User: What is the starting design, and how does it sit on its target, a bacterial SnoaL-like polyketide cyclase?
Target: MTTVRELIGKFETMINTADEALAAELIAEDAIFYAPTQPEPLKGSKGYLAIVYMMRSAFSDVQWHLEDCVAEQDKIAVCWTCTGTHDGNFMGHPATNKSFKVRCMNFYELRNGKFISDIGCPDILGILIQTGMIQP
Binder: SMSKSDFDPKKYAKMSDKEKLFYLLELDDSDEEEKEKFREAIEKGDIEGAKKHARNVFKDSPHWLIVLNVLNQ

Here is the predicted structure of the unmutated complex.
């Protein structure tokens, strides 16, 4: 039996490495995800990885670290710490080479042990302010 | 047989926009004819043509969003 902690551990590895095989193992082919910059939904493991690659293209050293998670039935709430250095273009902002450390909250849903959705609340404002992309 | 990502974010961060697009194209395993149309559009500076061909090459790729980000800058 795969525990919630084992699933989230694999998910953490997948997002920190952009492991395409692990993404295909973890994410349902019909899963739906949304990115802030794209109005059309992104589908499946490749759709989720598109979001991961967007982050890695702006923050080449981006990492998510599991802080805590709680689960009930097929729902998992996760608290991540996300760190990175702004060395690429992010949301139209050229690199500032400053670093950030923020909290990201995600609410995942599973079906038959695979991820089918991710409702995220990343601290984008924290990223923008800490890196100097915007002034408070 | 599936492997970890071949995308190297530290190398990518140092590339010019044109270098980024060619790098992403080399990582993609789409039809070579479609890839050549995209390559030719980029070489000509035909950004609107490149966006059109990018959909044919990358719309089902995990690199789709970063291709769009480069093309829309």
């Amino acid at each position: 039996m795969t525990t919630v902690r084992e699933l989230i551990g694999k998910f953490e590895t997948m997002i920190n490495t952009a492991d395409e095989a692990l993404a295909a193992e973890l994410i349902a082919e019909d899963a739906i995800f949304y990115a802030p910059t794209q109005p059309e939904p992104l589908k499946g493991s490749k759709g989720y990885l598109a979001i991961v690659y967007m982050m890695r293209s702006a923050f080449s050293d981006v990492q998510w670290h599991l802080e805590d998670c709680v689960a009930e039935q097929d729902k998992i709430a996760v608290c991540w710490t996300c760190t990175g250095t702004h060395d690429g273009n992010f949301m139209g902002h050229p690199a500032t080479n400053k670093s950030f450390k923020v909290r990201c909250m995600n609410f995942y849903e599973l079906r038959n042990g695979k991820f089918i959705s991710d409702i995220g609340c990343p601290d984008i404002l924290g990223i923008l302010i800490q890196t100097g992309m915007i002034q408070p | 047989s599936m492997s970890k990502s071949d995308f190297d974010p530290k190398k990518y961060a140092k590339m010019s926009d044109k270098e980024k697009l060619f790098y992403l194209l080399e990582l993609d395993d789409s039809d070579e004819e479609e890839k050549e149309k995209f390559r030719e559009a980029i070489e000509k500076g035909d950004i609107e043509g490149a966006k059109k061909h990018a959909r044919n090459v990358f719309k089902d790729s995990p690199h789709w969003l970063i291709v769009l980000n480069v093309l829309n800058q």

Advisor: This 73-residue minibinder lies against the target helix carrying A50, Y53, M54 and S57. Binder S5, F7, P62, H63 and I66 surround target Y53, while binder L65 rests among target Q38, L42, A50 and I51. Binder R55 forms a salt bridge with target E40. All structures and binding outcomes here are computed, and none has been measured.

User: Mutations are in the binder, and each step is compared with the current lead, initially this design. Does N69Q make it stick better?

Advisor: Yes, predicted binding improves. In helix 5, asparagine only grazes target M54. Glutamine, one carbon longer, hydrogen-bonds to the backbone of target N89, so reach probably helps. N69Q joins the current lead.

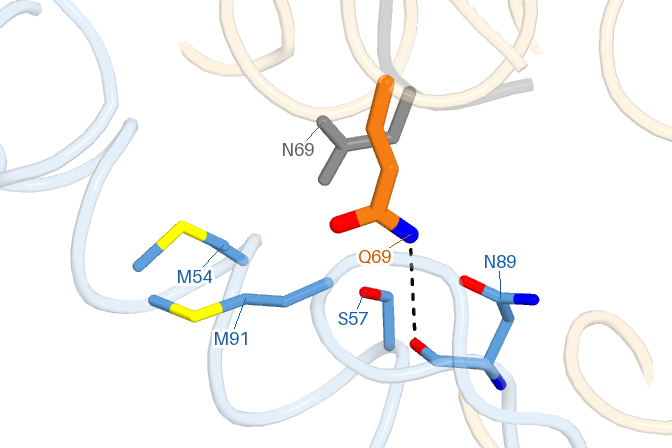
N69Q near target M54, S57, N89 and M91, with the old side chain gray, the new one orange and target residues blue. Dashes in these pictures mark polar contacts in a single prediction; the text counts only contacts that most of the models share.

User: Is E26D beneficial, detrimental or neutral?

Advisor: Neutral, as modelled. Neither acid at this helix 2 position keeps a target contact, so it stays E26.

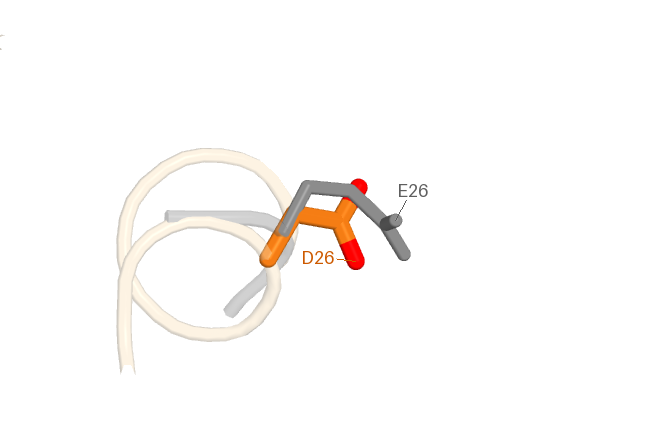
E26D, with no target residue close enough to draw.

User: Does binding survive D60S intact?

Advisor: Yes, intact in the prediction. Both loop residues merely brush target K46. Binder K59 gains a salt bridge to target E40, without evident benefit, and D60 stays.

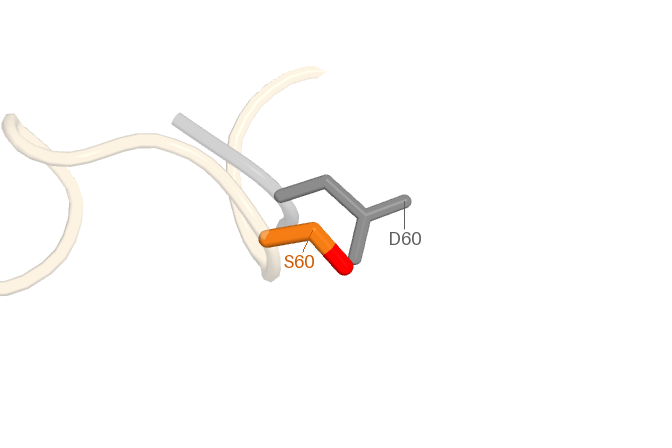
D60S, with no target residue in drawing range.

User: What affinity change is expected for F7Y, A13G, P62K and L65W together?

Advisor: A large predicted decrease. The original residues all touch the target: F7 at Y53 and S57, A13 at D87, P62 at K46 and Y53, and L65 around A50. The variant cannot be placed reliably, so no single mutation can be blamed. All are dropped.

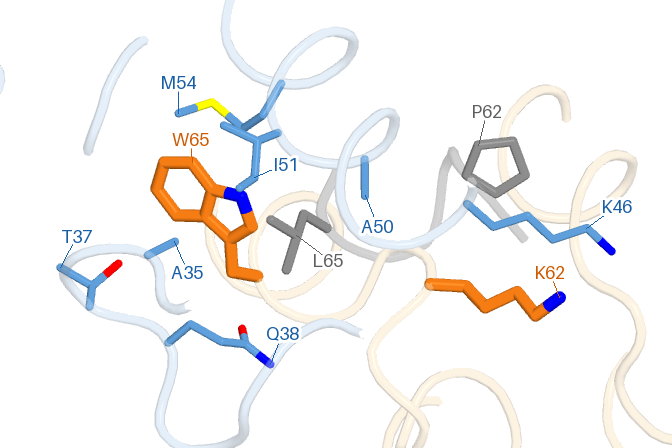
L65W and P62K near target Q38, K46, A50, I51 and M54.

User: Does L65F alone strengthen binding?

Advisor: No, predicted binding is much worse. Phenylalanine reaches target A35 but loses target I51 and M54, and binder P62 leaves target K46. The rigid ring may fit this hydrophobic patch poorly. Leucine stays.

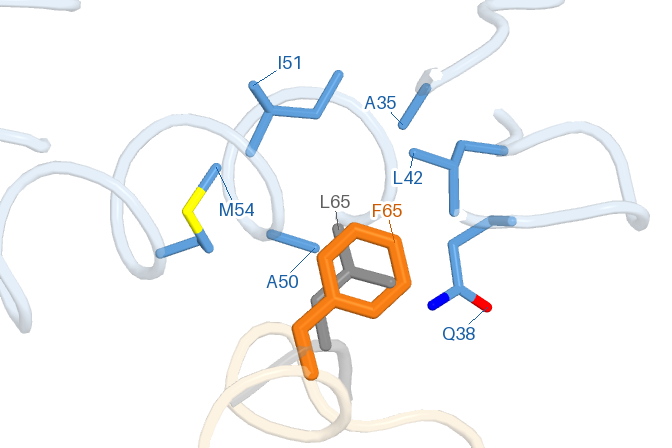
L65F among target A35, Q38, L42, A50, I51 and M54.

User: Which label suits A13L?

Advisor: Neutral, by prediction. In helix 1, leucine touches target D87 just as alanine does, so its extra bulk finds no new partner. It is not kept.

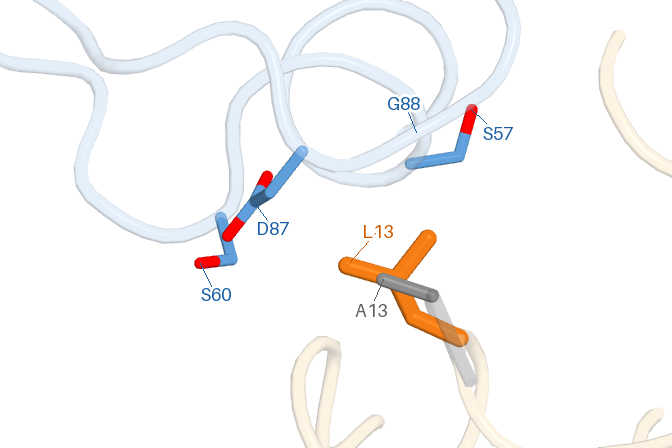
A13L near target S57, S60, D87 and G88.

User: Does binding withstand S5I, K10M, R55H and Q73L together?

Advisor: No, it is predicted to weaken greatly. Binder S5 and K10 lose hydrogen bonds to target Y53 and S60, respectively, the salt bridge to target E40 disappears, and position 73 loses its faint touch on target N89. The polar losses plausibly matter, though their shares are unknown. None is kept.

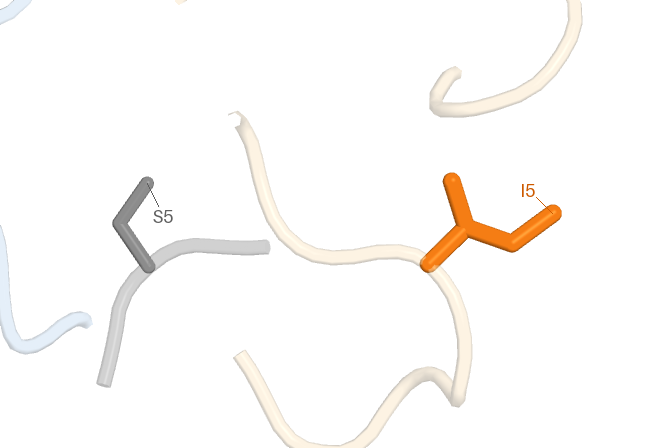
S5I, with the old binder laid onto the new pose and no target residue close enough to draw.

User: What affinity change is expected from L65M?

Advisor: None to speak of in the model. Methionine keeps target Q38, A50 and M54 while losing L42 and I51. Its flexible, hydrophobic chain seems an adequate substitute, but leucine stays.

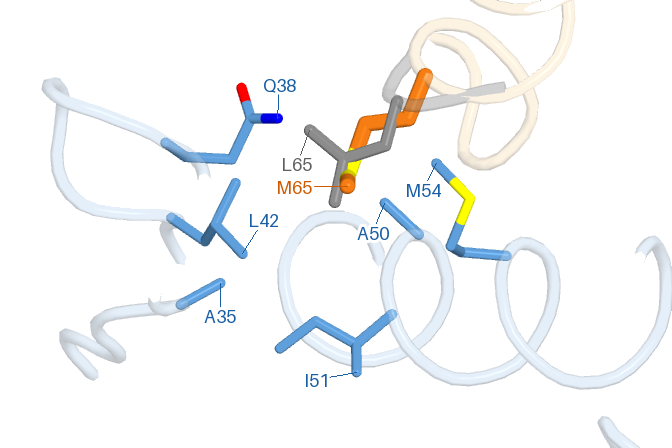
L65M among target Q38, L42, A50, I51 and M54.

User: Does F7W tighten binding?

Advisor: No, predicted binding worsens. In the N-terminal loop, tryptophan keeps target Y53 and S57 and adds R56. Those contacts do not explain the decline. F7 stays.

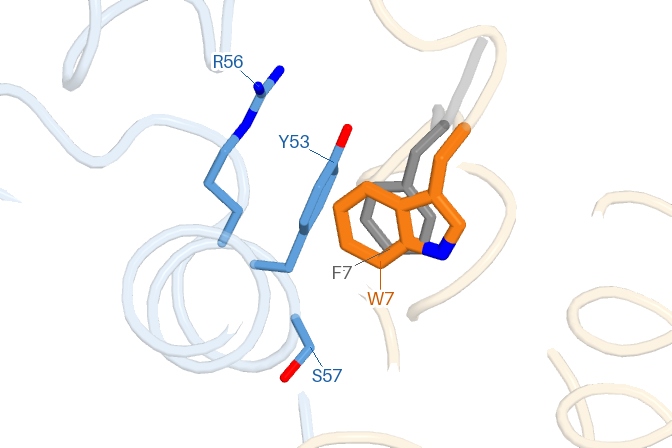
F7W beside target Y53, R56 and S57.

User: How would you classify L65I?

Advisor: Detrimental, as computed. Isoleucine loses target L42, but so does the tolerated methionine. Branching next to the backbone may instead fit this helical site poorly. Leucine remains.

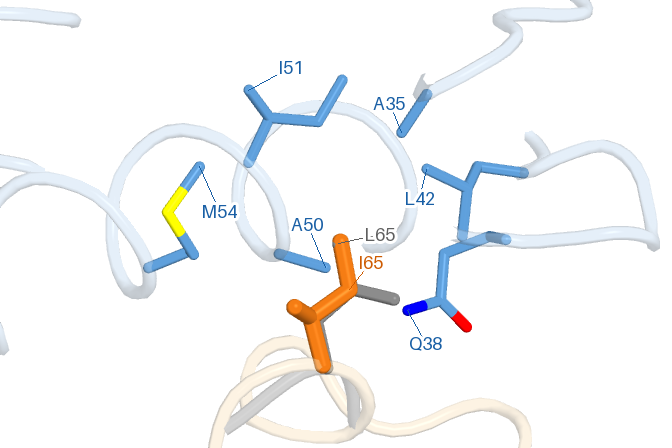
L65I among target Q38, L42, A50, I51 and M54.

User: Does binding hold up with A13I?

Advisor: Yes, and it is predicted to improve. Alanine touches only target D87, whereas isoleucine also meets S57, S60 and G88. Since leucine brings no gain here, shape probably matters more than size. A13I enters the current lead.

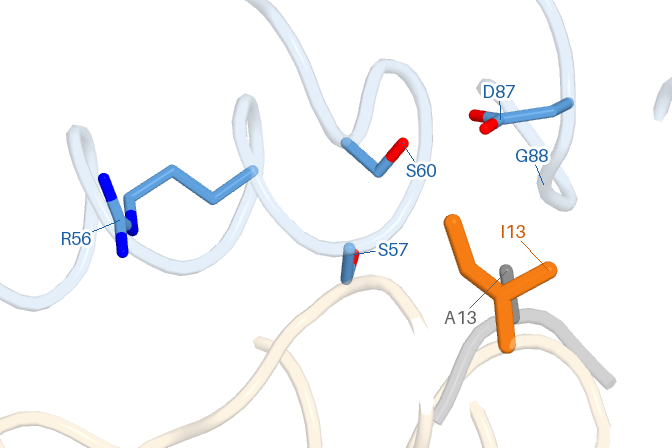
A13I near target R56, S57, S60, D87 and G88.

User: What is expected of E26D on this new background?

Advisor: No real change in predicted affinity. Both residues again lack a lasting target contact, and E26 remains.

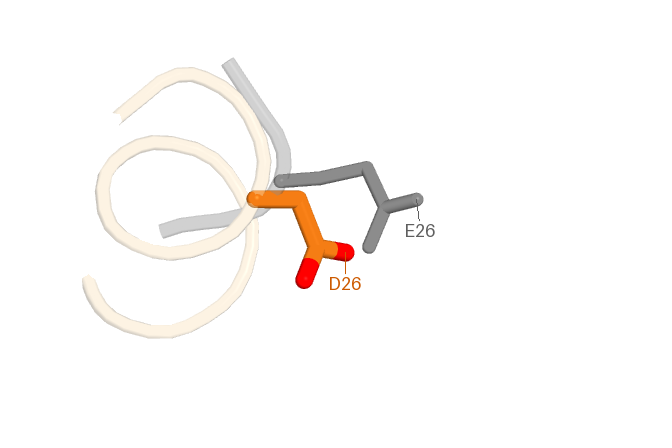
E26D, with no target residue near enough to show.

User: Does P62L help the binder stick?

Advisor: No, modelled binding is far worse. Leucine keeps target K46, L49 and Y53 and adds E20, while binder S5 loses target A18. Proline's rigidity may be what sets up the loop before helix 5, so it stays.

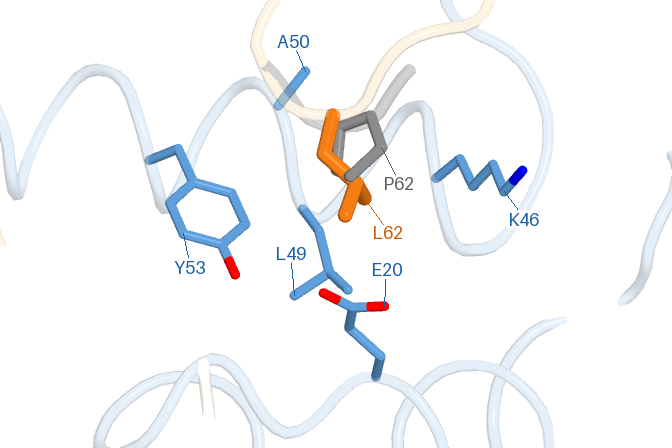
P62L near target E20, K46, L49, A50 and Y53.

User: Is Q73L alone beneficial, detrimental or neutral?

Advisor: Neutral in the prediction. The terminal residue trades a glancing contact with target N89 for one with Q38. This suggests that the earlier group containing Q73L suffers mainly from its other mutations. Q73 stays.

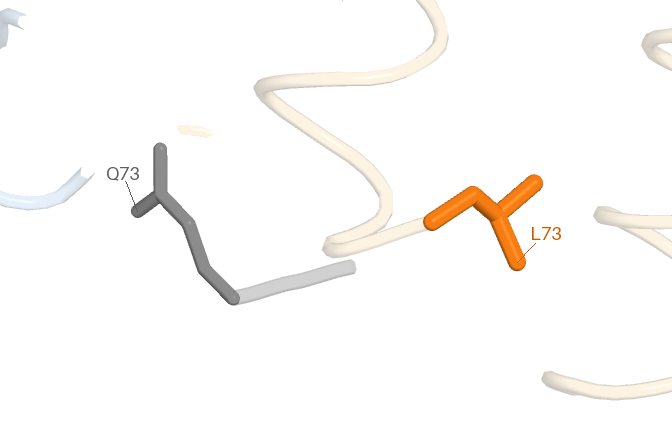
Q73L, with the old binder laid onto the new pose and no target residue in drawing range.

User: Does binding survive D17N?

Advisor: Yes, it is predicted to stay intact. Neither residue at this helix 2 position engages the target, so the charge seems unimportant for binding. D17 stays.

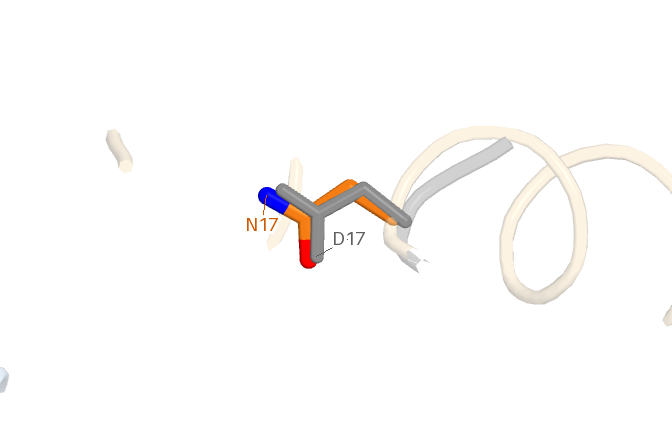
D17N, with no target residue close enough to draw.

User: What affinity change is expected for D60Q, P62H, L65E and Q69G together?

Advisor: A steep predicted decrease. D60 and Q69 make only light contacts in the current lead, but P62 sits against target Y53 and L65 covers the hydrophobic patch. The variant has no dependable pose. Charge on that patch is a plausible but unproven cause. All are discarded.

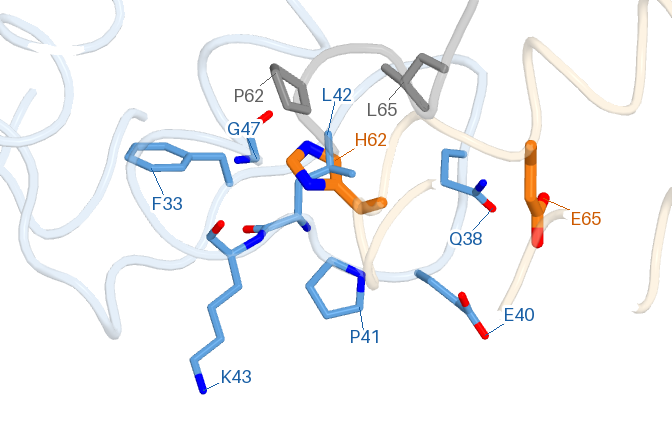
L65E and P62H, with the variant laid onto the earlier design's pose, near target Q38, E40, L42 and G47.

User: Does H63I improve binding?

Advisor: No, predicted binding falls sharply. Histidine in helix 5 lies against target Y53. With isoleucine the binder shifts, position 63 meets target I134, and binder S5 loses target A18 and Y53. A flat ring may help hold the pose, so H63 stays.

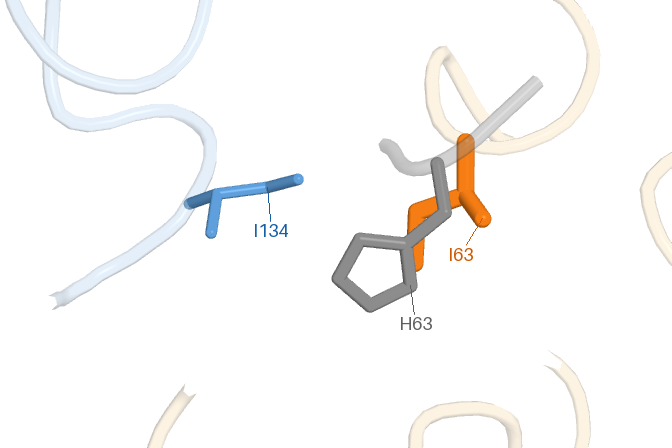
H63I near target I134, with the old binder laid onto the new pose.

User: Which label fits E34D, I42V, H63Y and I66A together?

Advisor: Beneficial, as predicted. Binder positions 34 and 42, in helix 3, have no stable target contact before or after. Tyrosine keeps a ring against target Y53, while alanine gives up isoleucine's packing on target Y53 and M54. Binder F7 gains target R56 and S57, and binder Q69 hydrogen-bonds to target S57. The smaller residue may let helix 5 settle differently, but no mutation can be credited alone. All four join the current lead.

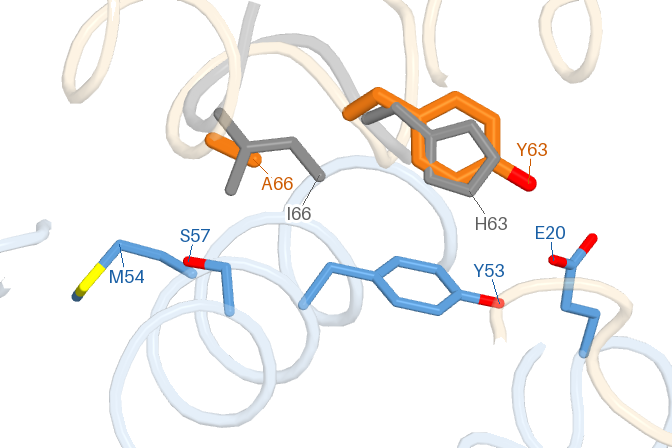
I66A and H63Y near target E20, Y53, M54 and S57.

User: Does binding survive K10A, A66L, Q69K and Q73G together?

Advisor: No, it weakens markedly in the model. Leucine restores packing on target Y53 and M54, but alanine only skims target S60. Lysine keeps the hydrogen bond to target N89's backbone while losing those to S57 and M91's backbone. Glycine loses target N89, and binder S5 loses target Y53. The thinner polar network may be responsible, though the mutations cannot be separated. None is kept.

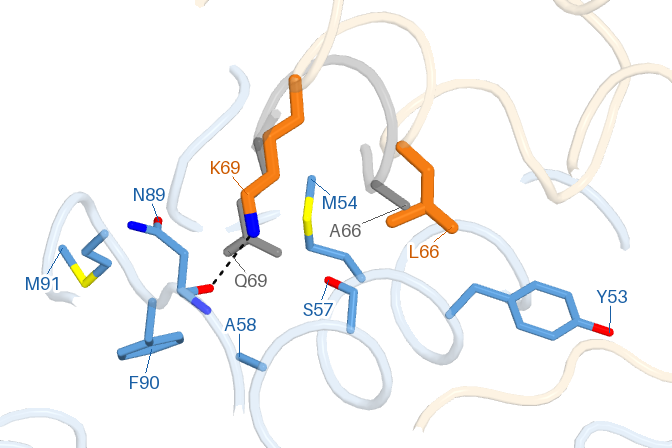
Q69K and A66L near target Y53, M54, S57, N89 and M91.

User: Which design comes out best?

Advisor: The one carrying A13I, E34D, I42V, H63Y, I66A and N69Q. It has a confidently modelled interface and is predicted to bind far better than the start.
Final binder: SMSKSDFDPKKYIKMSDKEKLFYLLELDDSDEEDKEKFREAVEKGDIEGAKKHARNVFKDSPYWLAVLQVLNQ

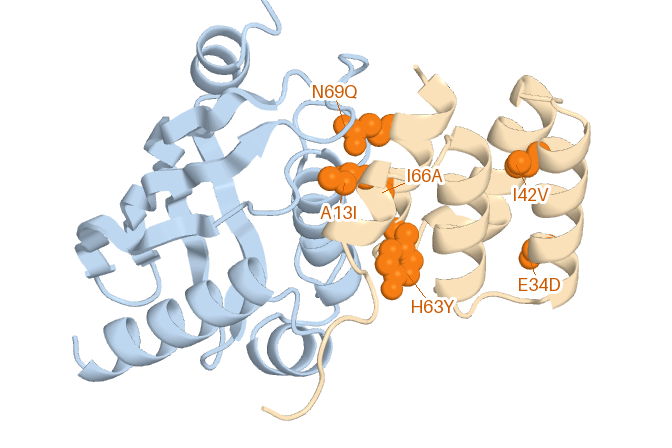
The final complex, with the target pale blue, the binder pale orange and side chains that differ from the start as orange spheres.

User: What does this target want from a binder?

Advisor: The predictions favor surrounding target Y53 with binder F7, a rigid P62, a ring at 63 and a hydrogen bond from S5. At binder 65 they favor leucine, or methionine, against target Q38, A50 and M54. Isoleucine suits binder 13, beside target S60, D87 and G88. Glutamine suits binder 69, where it can hydrogen-bond to target S57 and the backbone of N89 and M91.

Binder K10, the R55 salt bridge and a small residue at 66 belong to the best design, though none is assessed alone. The conservative mutations at binder 17 and 26, away from the interface, offer nothing.

The predictions argue against tryptophan at binder 7, leucine at 62, isoleucine at 63, phenylalanine or isoleucine at 65, and removing several polar contacts at once. Added bulk appears useful only where its shape fits the target.